Reshaping a nanobody against a bacterial aldolase domain

The target is a bacterial HpcH/HpaI aldolase/citrate lyase domain-containing protein: MELRPNRVKRKLAAGENAIVVSGLVHADAIDAFGPIGADGIWLEGEHGGVDAAELGNLTRACDIWGMTSVARINANDQGLIYRTLDRGAQGIVVPHVNNRSEVQNVIAGGKFPPIGKRGYFPSRQSYGVNDFYEQANNETLLVV

The starting nanobody, numbered sequentially along its chain, is: EVQLVESGGGLVQAGGSLRLSCVASGIDLGTEYMAWYRQPPGNERDWVATIFSDIAAYADSVKGRFTVSRDNAKNTLYLQMNSLEPEDTATYYCWDIQRYIWGQGTLVTVSS

Predicted starting complex, target first:
């Protein structure tokens, strides 16, 4: 089984525009918006009401509708980065990244070896996926 | 305080038409993600339509019969319902998706 594609990342890599919608903080709000056909949902964890407890349900709703979940977190913290990804986010927006060392810290948290240092934790995304580390490294979007 | 107030419901014969209104206060409706839901008697709320900017999506059961629109000058969301069927009988609600705010609903009864 292959990892669910990151629609936003793939469109950007193809040189296309991607539409990412913000301001949705409930899974049933994402469901009501799903038929519109946006490319992704911005889950605001720095300035908005999205927290870790709700994240798993929000990313599930995005997955149901084939939309990329892009979670903005509130710190450049490797633990926060990989826990957010483990809850099903396909992209991470890390605030206040201003130099190479800080970029390297984001990569360390967001990518599996050999690219980064992300530790493995079984999550729904990995179930039945061949070569999960490689596929996740290819699909995970890191934004600074 | 944000409020949504639906109106325009009533009794109508099958094949008839109604236009529902949802008047918003405390927000600028033109910048909101809005939806219509309906709750048939004894059933759960069911999705009818979503509108974002000038883009709308509809449940299969209402496509071609229902049209969602808005008038930003009146801060009002509309649901035009044509070719009404008895199965359209429900309380209709507008919903501000971003703010998670529901109106109180307006009852539509379609007689055969």
């Amino acid at each position: 089984m292959e990892l669910r594609p990151n629609r936003v990342k793939r469109k950007l890599a193809a040189g296309e525009n991607a539409i990412v919608v913000s301001g949705l903080v409930h899974a049933d709000a994402i469901d009501a918006f799903g038929p519109i056909g946006a490319d992704g949902i911005w889950l605001e964890g720095e300035h908005g009401g999205v927290d870790a407890a709700e994240l798993g349900n929000l990313t599930r709703a995005c997955d149901i509708w084939g939309m990329t979940s892009v979670a903005r977190i509130n710190a450049n913290d490797q633990g926060l980065i990989y826990r957010t990804l483990d809850r099903g986010a396909q992209g991470i927006v890390v605030p206040h990244v201003n130099n190479r060392s800080e970029v390297q810290n984001v990569i360390a948290g967001g990518k599996f070896p050999p690219i980064g240092k992300r530790g493995y934790f079984p999550s729904r995304q990995s179930y039945g996926v061949n070569d999960f580390y490689e596929q996740a490294n290819n699909e995970t979007l890191l934004v600074v | 305080e944000v409020q949504l107030v639906e109106s325009g419901g009533g009794l109508v014969q099958a094949g008839g038409s109604l236009r529902l209104s949802c008047v918003a206060s405390g927000i600028d409706l033109g910048t909101e993600y809005m939806a219509w839901y309906r709750q048939p008697p004894g059933n759960e709320r069911d999705w009818v339509a979503t509108i974002f900017s000038d883009i709308a999506a509809y449940a299969d059961s209402v496509k071609g019969r229902f049209t969602v629109s808005r008038d930003n000058a009146k801060n009002t969301l509309y649901l035009q319902m044509n070719s009404l069927e008895p199965e359209d009988t429900a309380t209709y609600y507008c919903w501000d998706i971003q703010r998670y705010i529901w109106g109180q609903g307006t009852l539509v009864t379609v007689s055969s």

Nothing here is measured; every structure and outcome is a computed prediction.

What happens with I51N, in the binder's CDR2? Ile51 has no consistent contact with the target. The replacement is predicted to be strongly deleterious, and the mutant has no reliable binding pose. The contacts don't explain this result.

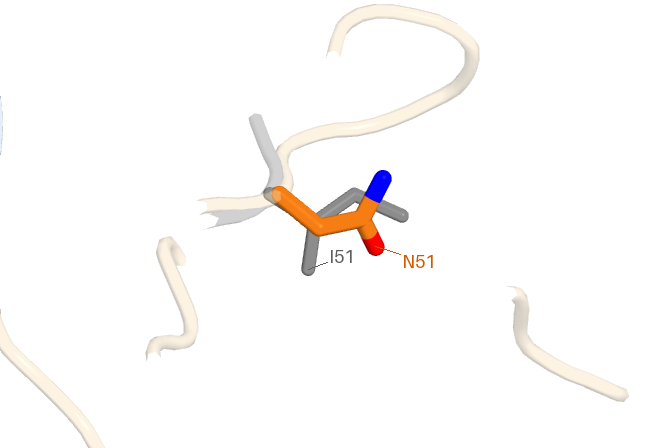
I51N, with no target residue near enough to draw; close-ups show the old side chain in gray, the new in orange and target residues in blue. Each close-up shows one of several predicted models, with close polar atoms joined by dashes; some don't hold up in repeat predictions, and the text doesn't count them.

How does F52D/A57L fare? Both positions are in CDR2, where Phe52 rests against the target's Phe33 and Ile36, and Ala57 against its Pro35 and Ile36. The pair is predicted to be highly deleterious, leaving the complex uncertain. A charge may suit this greasy patch poorly, or leucine may crowd it, but the two effects cannot be separated.

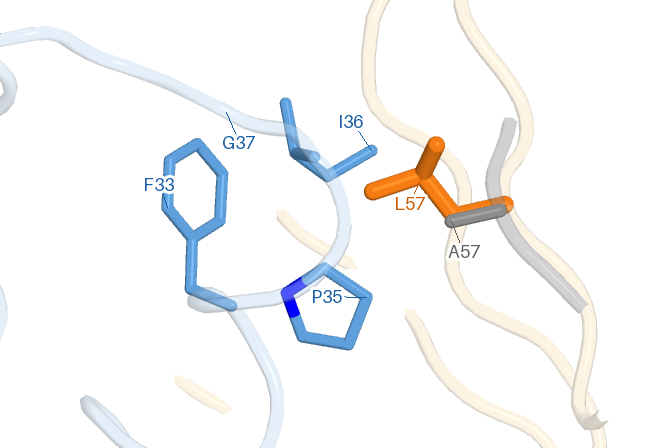
A57L laid onto the earlier design's pose, near target Phe33, Pro35, Ile36 and Gly37.

What about Y100K, in CDR3? Tyr100 lies against the target's His26 and Asp28 and hydrogen bonds to the latter. This mutant is predicted to be strongly deleterious, with no dependable pose. Lysine could in principle pair with aspartate, but a flexible charged chain seems a poor substitute for a rigid ring tipped with a hydroxyl.

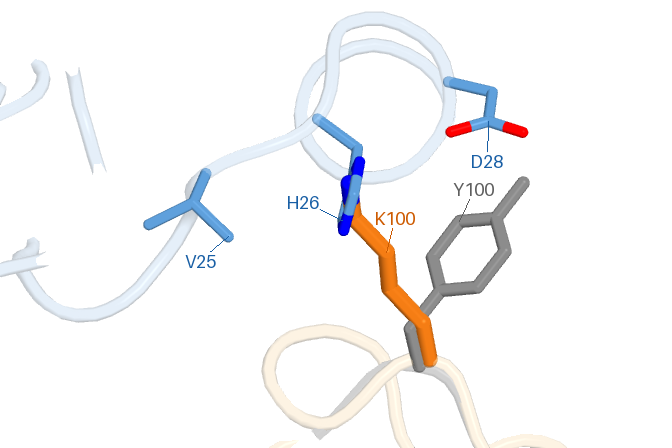
Y100K laid onto the earlier design's pose, near target Val25, His26 and Asp28.

What does T50D/W95D do? Thr50, in CDR2, hydrogen bonds to the backbone of target Ala32 and touches Ile36, while Trp95, in CDR3, covers the target's helical Asp28, Ala29 and Ala32. The prediction is a heavily deleterious change with no settled binding mode. Burying two carboxylates, one near Asp28, is probably costly, though neither can be blamed individually.

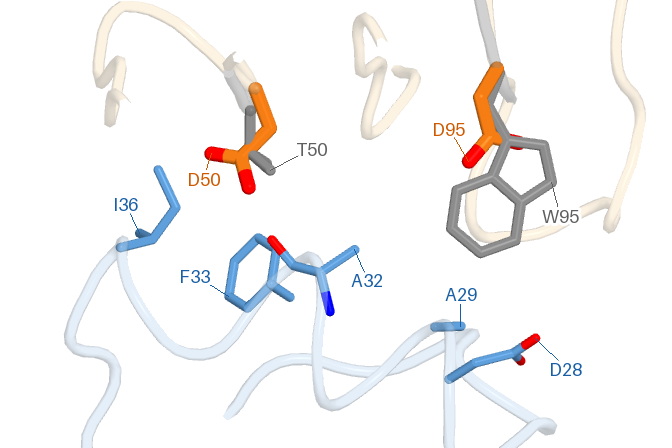
T50D/W95D laid onto the earlier design's pose, near target Asp28, Ala29, Ala32, Phe33 and Ile36.

And T50M/A56D? This pairs the same hydrogen-bonding threonine with Ala56, a CDR2 residue that only grazes target Ile36. The combination is predicted to be deleterious, and its placement is unreliable. Methionine lacks threonine's hydroxyl, which may matter, but the new charge at position 56 could also be responsible.

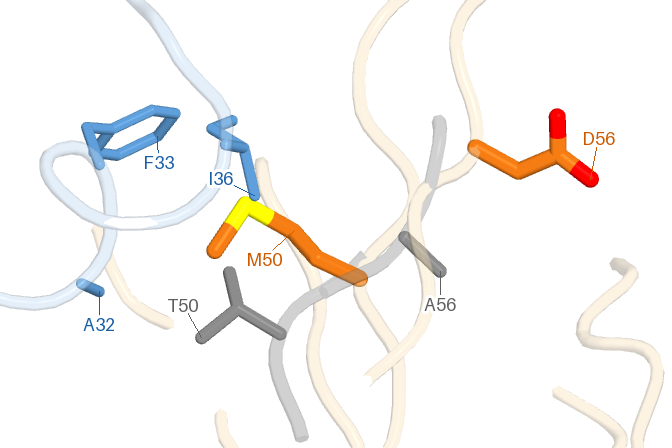
T50M/A56D, with target Ala32, Phe33 and Ile36.

What comes of Y100G, at the tyrosine that meets target His26 and Asp28? A strongly deleterious effect is predicted, and no convincing complex emerges. Glycine offers neither the ring nor its hydroxyl, and may also loosen CDR3.

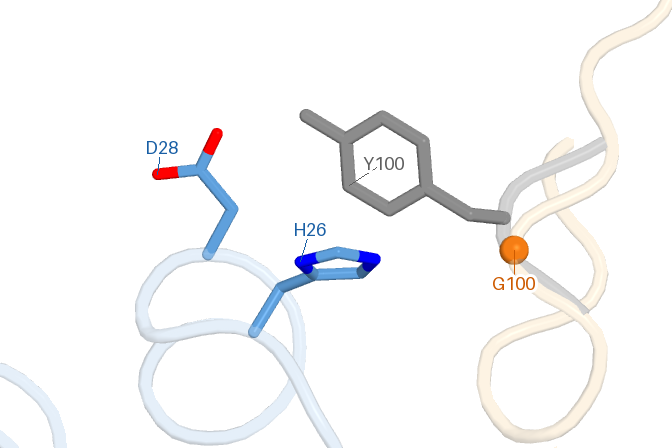
Y100G, with target His26 and Asp28.

How does W95L do on its own? The tryptophan spans target Asp28, Ala29 and Ala32. Leucine here is predicted to be highly deleterious, with the pose left in doubt. Being hydrophobic is apparently not enough: the small alanines leave a shallow helix surface that a broad ring probably covers better.

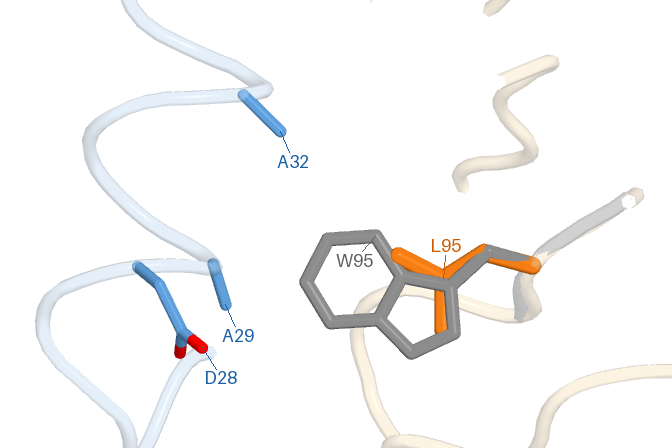
W95L laid onto the earlier design's pose, near target Asp28, Ala29 and Ala32.

What is the effect of Y33F, in CDR1? The binder's Tyr33 sits against target Val21, Leu24 and Phe33 and hydrogen bonds to the backbone of Ser22. The replacement is predicted to be beneficial, making this the best design so far. The ring keeps its hydrophobic partners and gives up the hydrogen bond. Elsewhere, the binder's Ile97 gains contact with target Leu24 and Phe33, while its Phe52 loses touch with target Phe33. Burying the hydroxyl in so nonpolar a site may have cost more than its bond repaid.

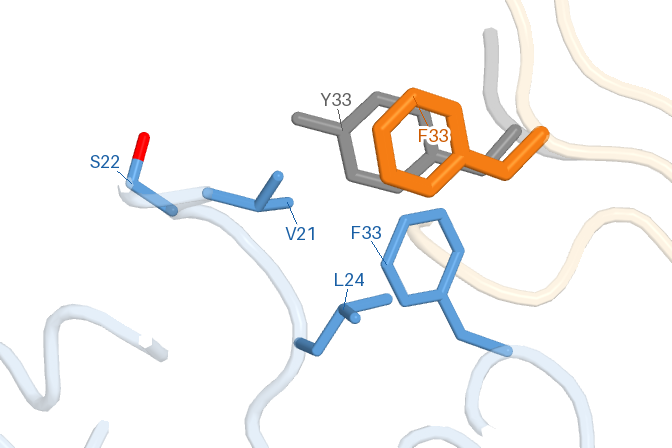
Y33F, with target Val21, Ser22, Leu24 and Phe33.

With phenylalanine now at binder position 33, against target Val21, Leu24 and Phe33, what does F33L do? It is predicted to be strongly deleterious relative to the best design so far, and yields no trustworthy pose. The site seems to need the size and flat face that phenylalanine and tyrosine share.

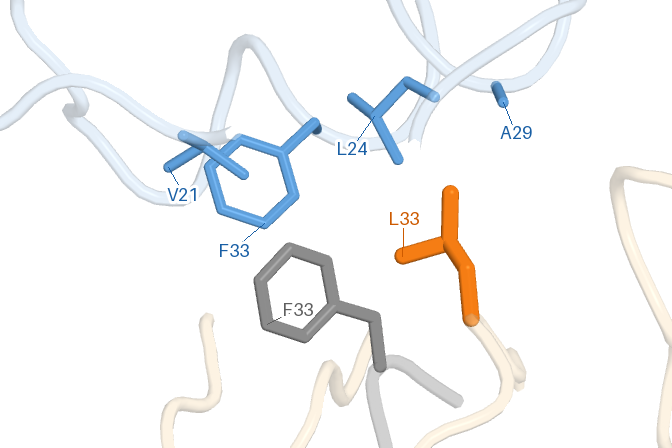
F33L, with target Val21, Leu24, Ala29 and Phe33.

How about I55L/Q98L? Ile55, in CDR2, leans on target Ile36, and Gln98, in CDR3, just brushes the target loop of Ser22, Gly23 and Leu24. Together the replacements are predicted to be highly deleterious, and the binder's position becomes uncertain. Altered branching at 55 or lost polarity at 98 could contribute, but this mutant cannot tell them apart.

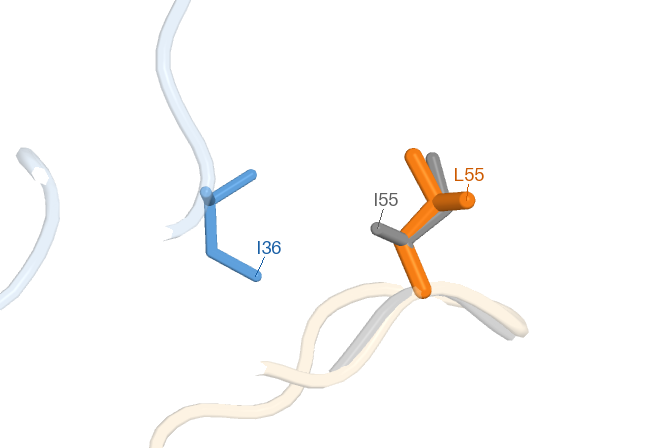
I55L laid onto the earlier design's pose, near target Ile36.

What follows from Y100F? Tyr100 meets target His26 and Asp28 and donates a hydrogen bond to the aspartate. The predicted effect is strongly deleterious, with no reliable pose. Only the hydroxyl is removed, so its bond to Asp28 is probably central. Unlike the one at binder position 33, this hydroxyl has a charged partner.

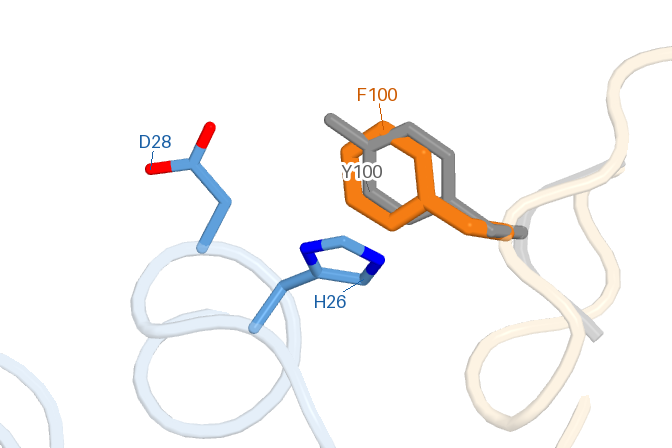
Y100F, with target His26 and Asp28.

What does Q98K change? Gln98 makes only glancing contact with target Ser22, Gly23 and Leu24. This replacement is predicted to be deleterious. Lys98 settles against Gly23 and the binder's Phe52 regains target Phe33, but Ile97 loses target Ala32 and Phe33, and Tyr100 no longer packs against Asp28. The lysine may shift CDR3, trading useful helix contacts for a modest one on the loop.

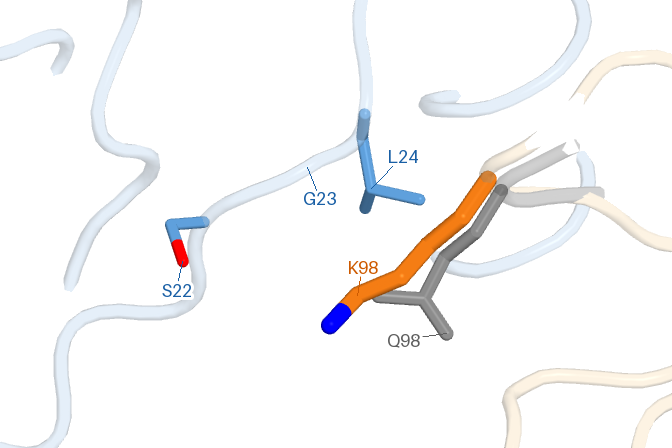
Q98K, with target Ser22, Gly23 and Leu24.

Where does I51N/F52W lead? In the best design so far, neither of these CDR2 residues touches the target consistently. The pair is predicted to be beneficial and is carried forward alongside Y33F. Trp52 reaches target Val21, Phe33 and Ile36, while Asn51 only skims Ile36. The larger ring plausibly fills space that phenylalanine left open. Still, F52W is never tested alone, and I51N did badly by itself in the starting design, so the credit belongs to the pair in this setting.

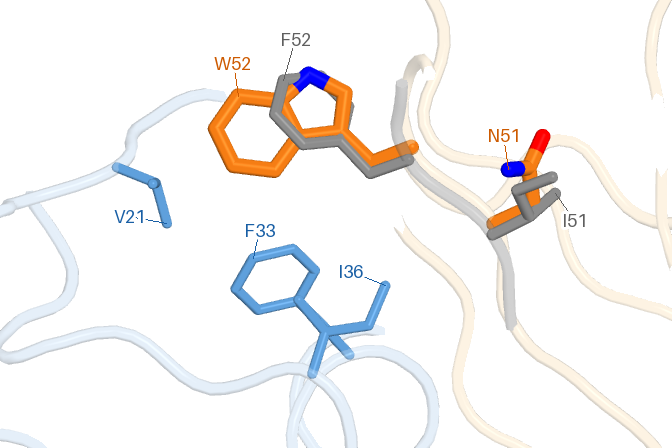
I51N/F52W, with target Val21, Phe33 and Ile36.

What about I97L, in CDR3? Ile97 nestles among target Leu24, Ala29, Ala32 and Phe33. Leucine is predicted to be beneficial, and this mutant becomes the best design so far. It touches the same residues, so the contacts alone don't account for the gain. Branching one carbon farther from the backbone may simply fit the hollow better.

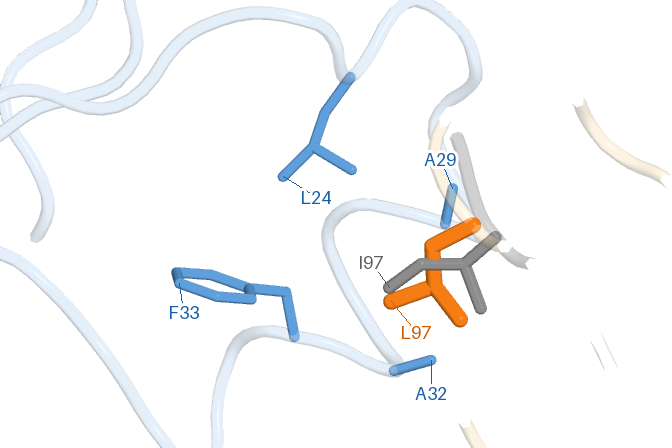
I97L, with target Leu24, Ala29, Ala32 and Phe33.

How does Y100F behave with Asn51, Trp52 and Leu97 in place? Tyr100 still lies against target His26 and Asp28, hydrogen bonded to the aspartate. Once again the replacement is predicted to be strongly deleterious, with no credible pose. The improvements elsewhere apparently cannot make up for the missing hydroxyl.

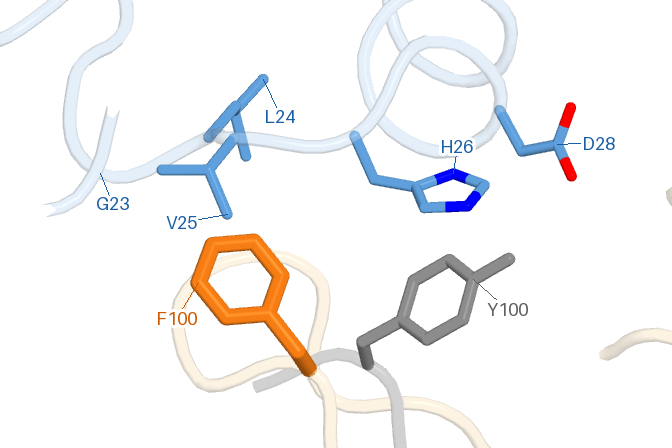
Y100F, with target Gly23, Leu24, Val25, His26 and Asp28.

The best design overall carries Y33F/I51N/F52W/I97L. It is predicted to be far better than the start, with a confidently modelled interface: EVQLVESGGGLVQAGGSLRLSCVASGIDLGTEFMAWYRQPPGNERDWVATNWSDIAAYADSVKGRFTVSRDNAKNTLYLQMNSLEPEDTATYYCWDLQRYIWGQGTLVTVSS

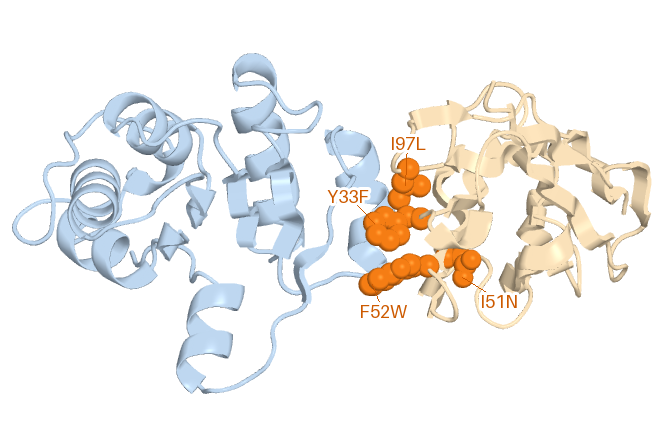
The final complex, with the target pale blue, the binder pale orange and side chains that differ from the start as orange spheres.

For this target, the predictions favor close hydrophobic packing around its Val21, Leu24, Phe33 and Ile36. On the binder, that means phenylalanine at 33, tryptophan at 52 (tested together with Asn51) and leucine at 97. They also favor the broad ring of Trp95 over the target helix, and Tyr100, whose hydroxyl meets target Asp28.

Around this core, the binder's Thr50 hydrogen bonds to the backbone of target Ala32, Ile55 and Ala57 rest on Ile36, and Gln98 touches Gly23. Thr50, Ile55 and Ala57 were changed only in pairs, so the case for keeping each is less certain. The framework residues Tyr37 and Trp47 cover target Ala32 and Pro35 and were never varied.

The predictions argue against swapping the rings at binder positions 33 or 95 for leucine, and against removing the hydroxyl of Tyr100. They also discourage added charge: every mutant that introduced aspartate or lysine fared worse, though the aspartates always came with a second replacement.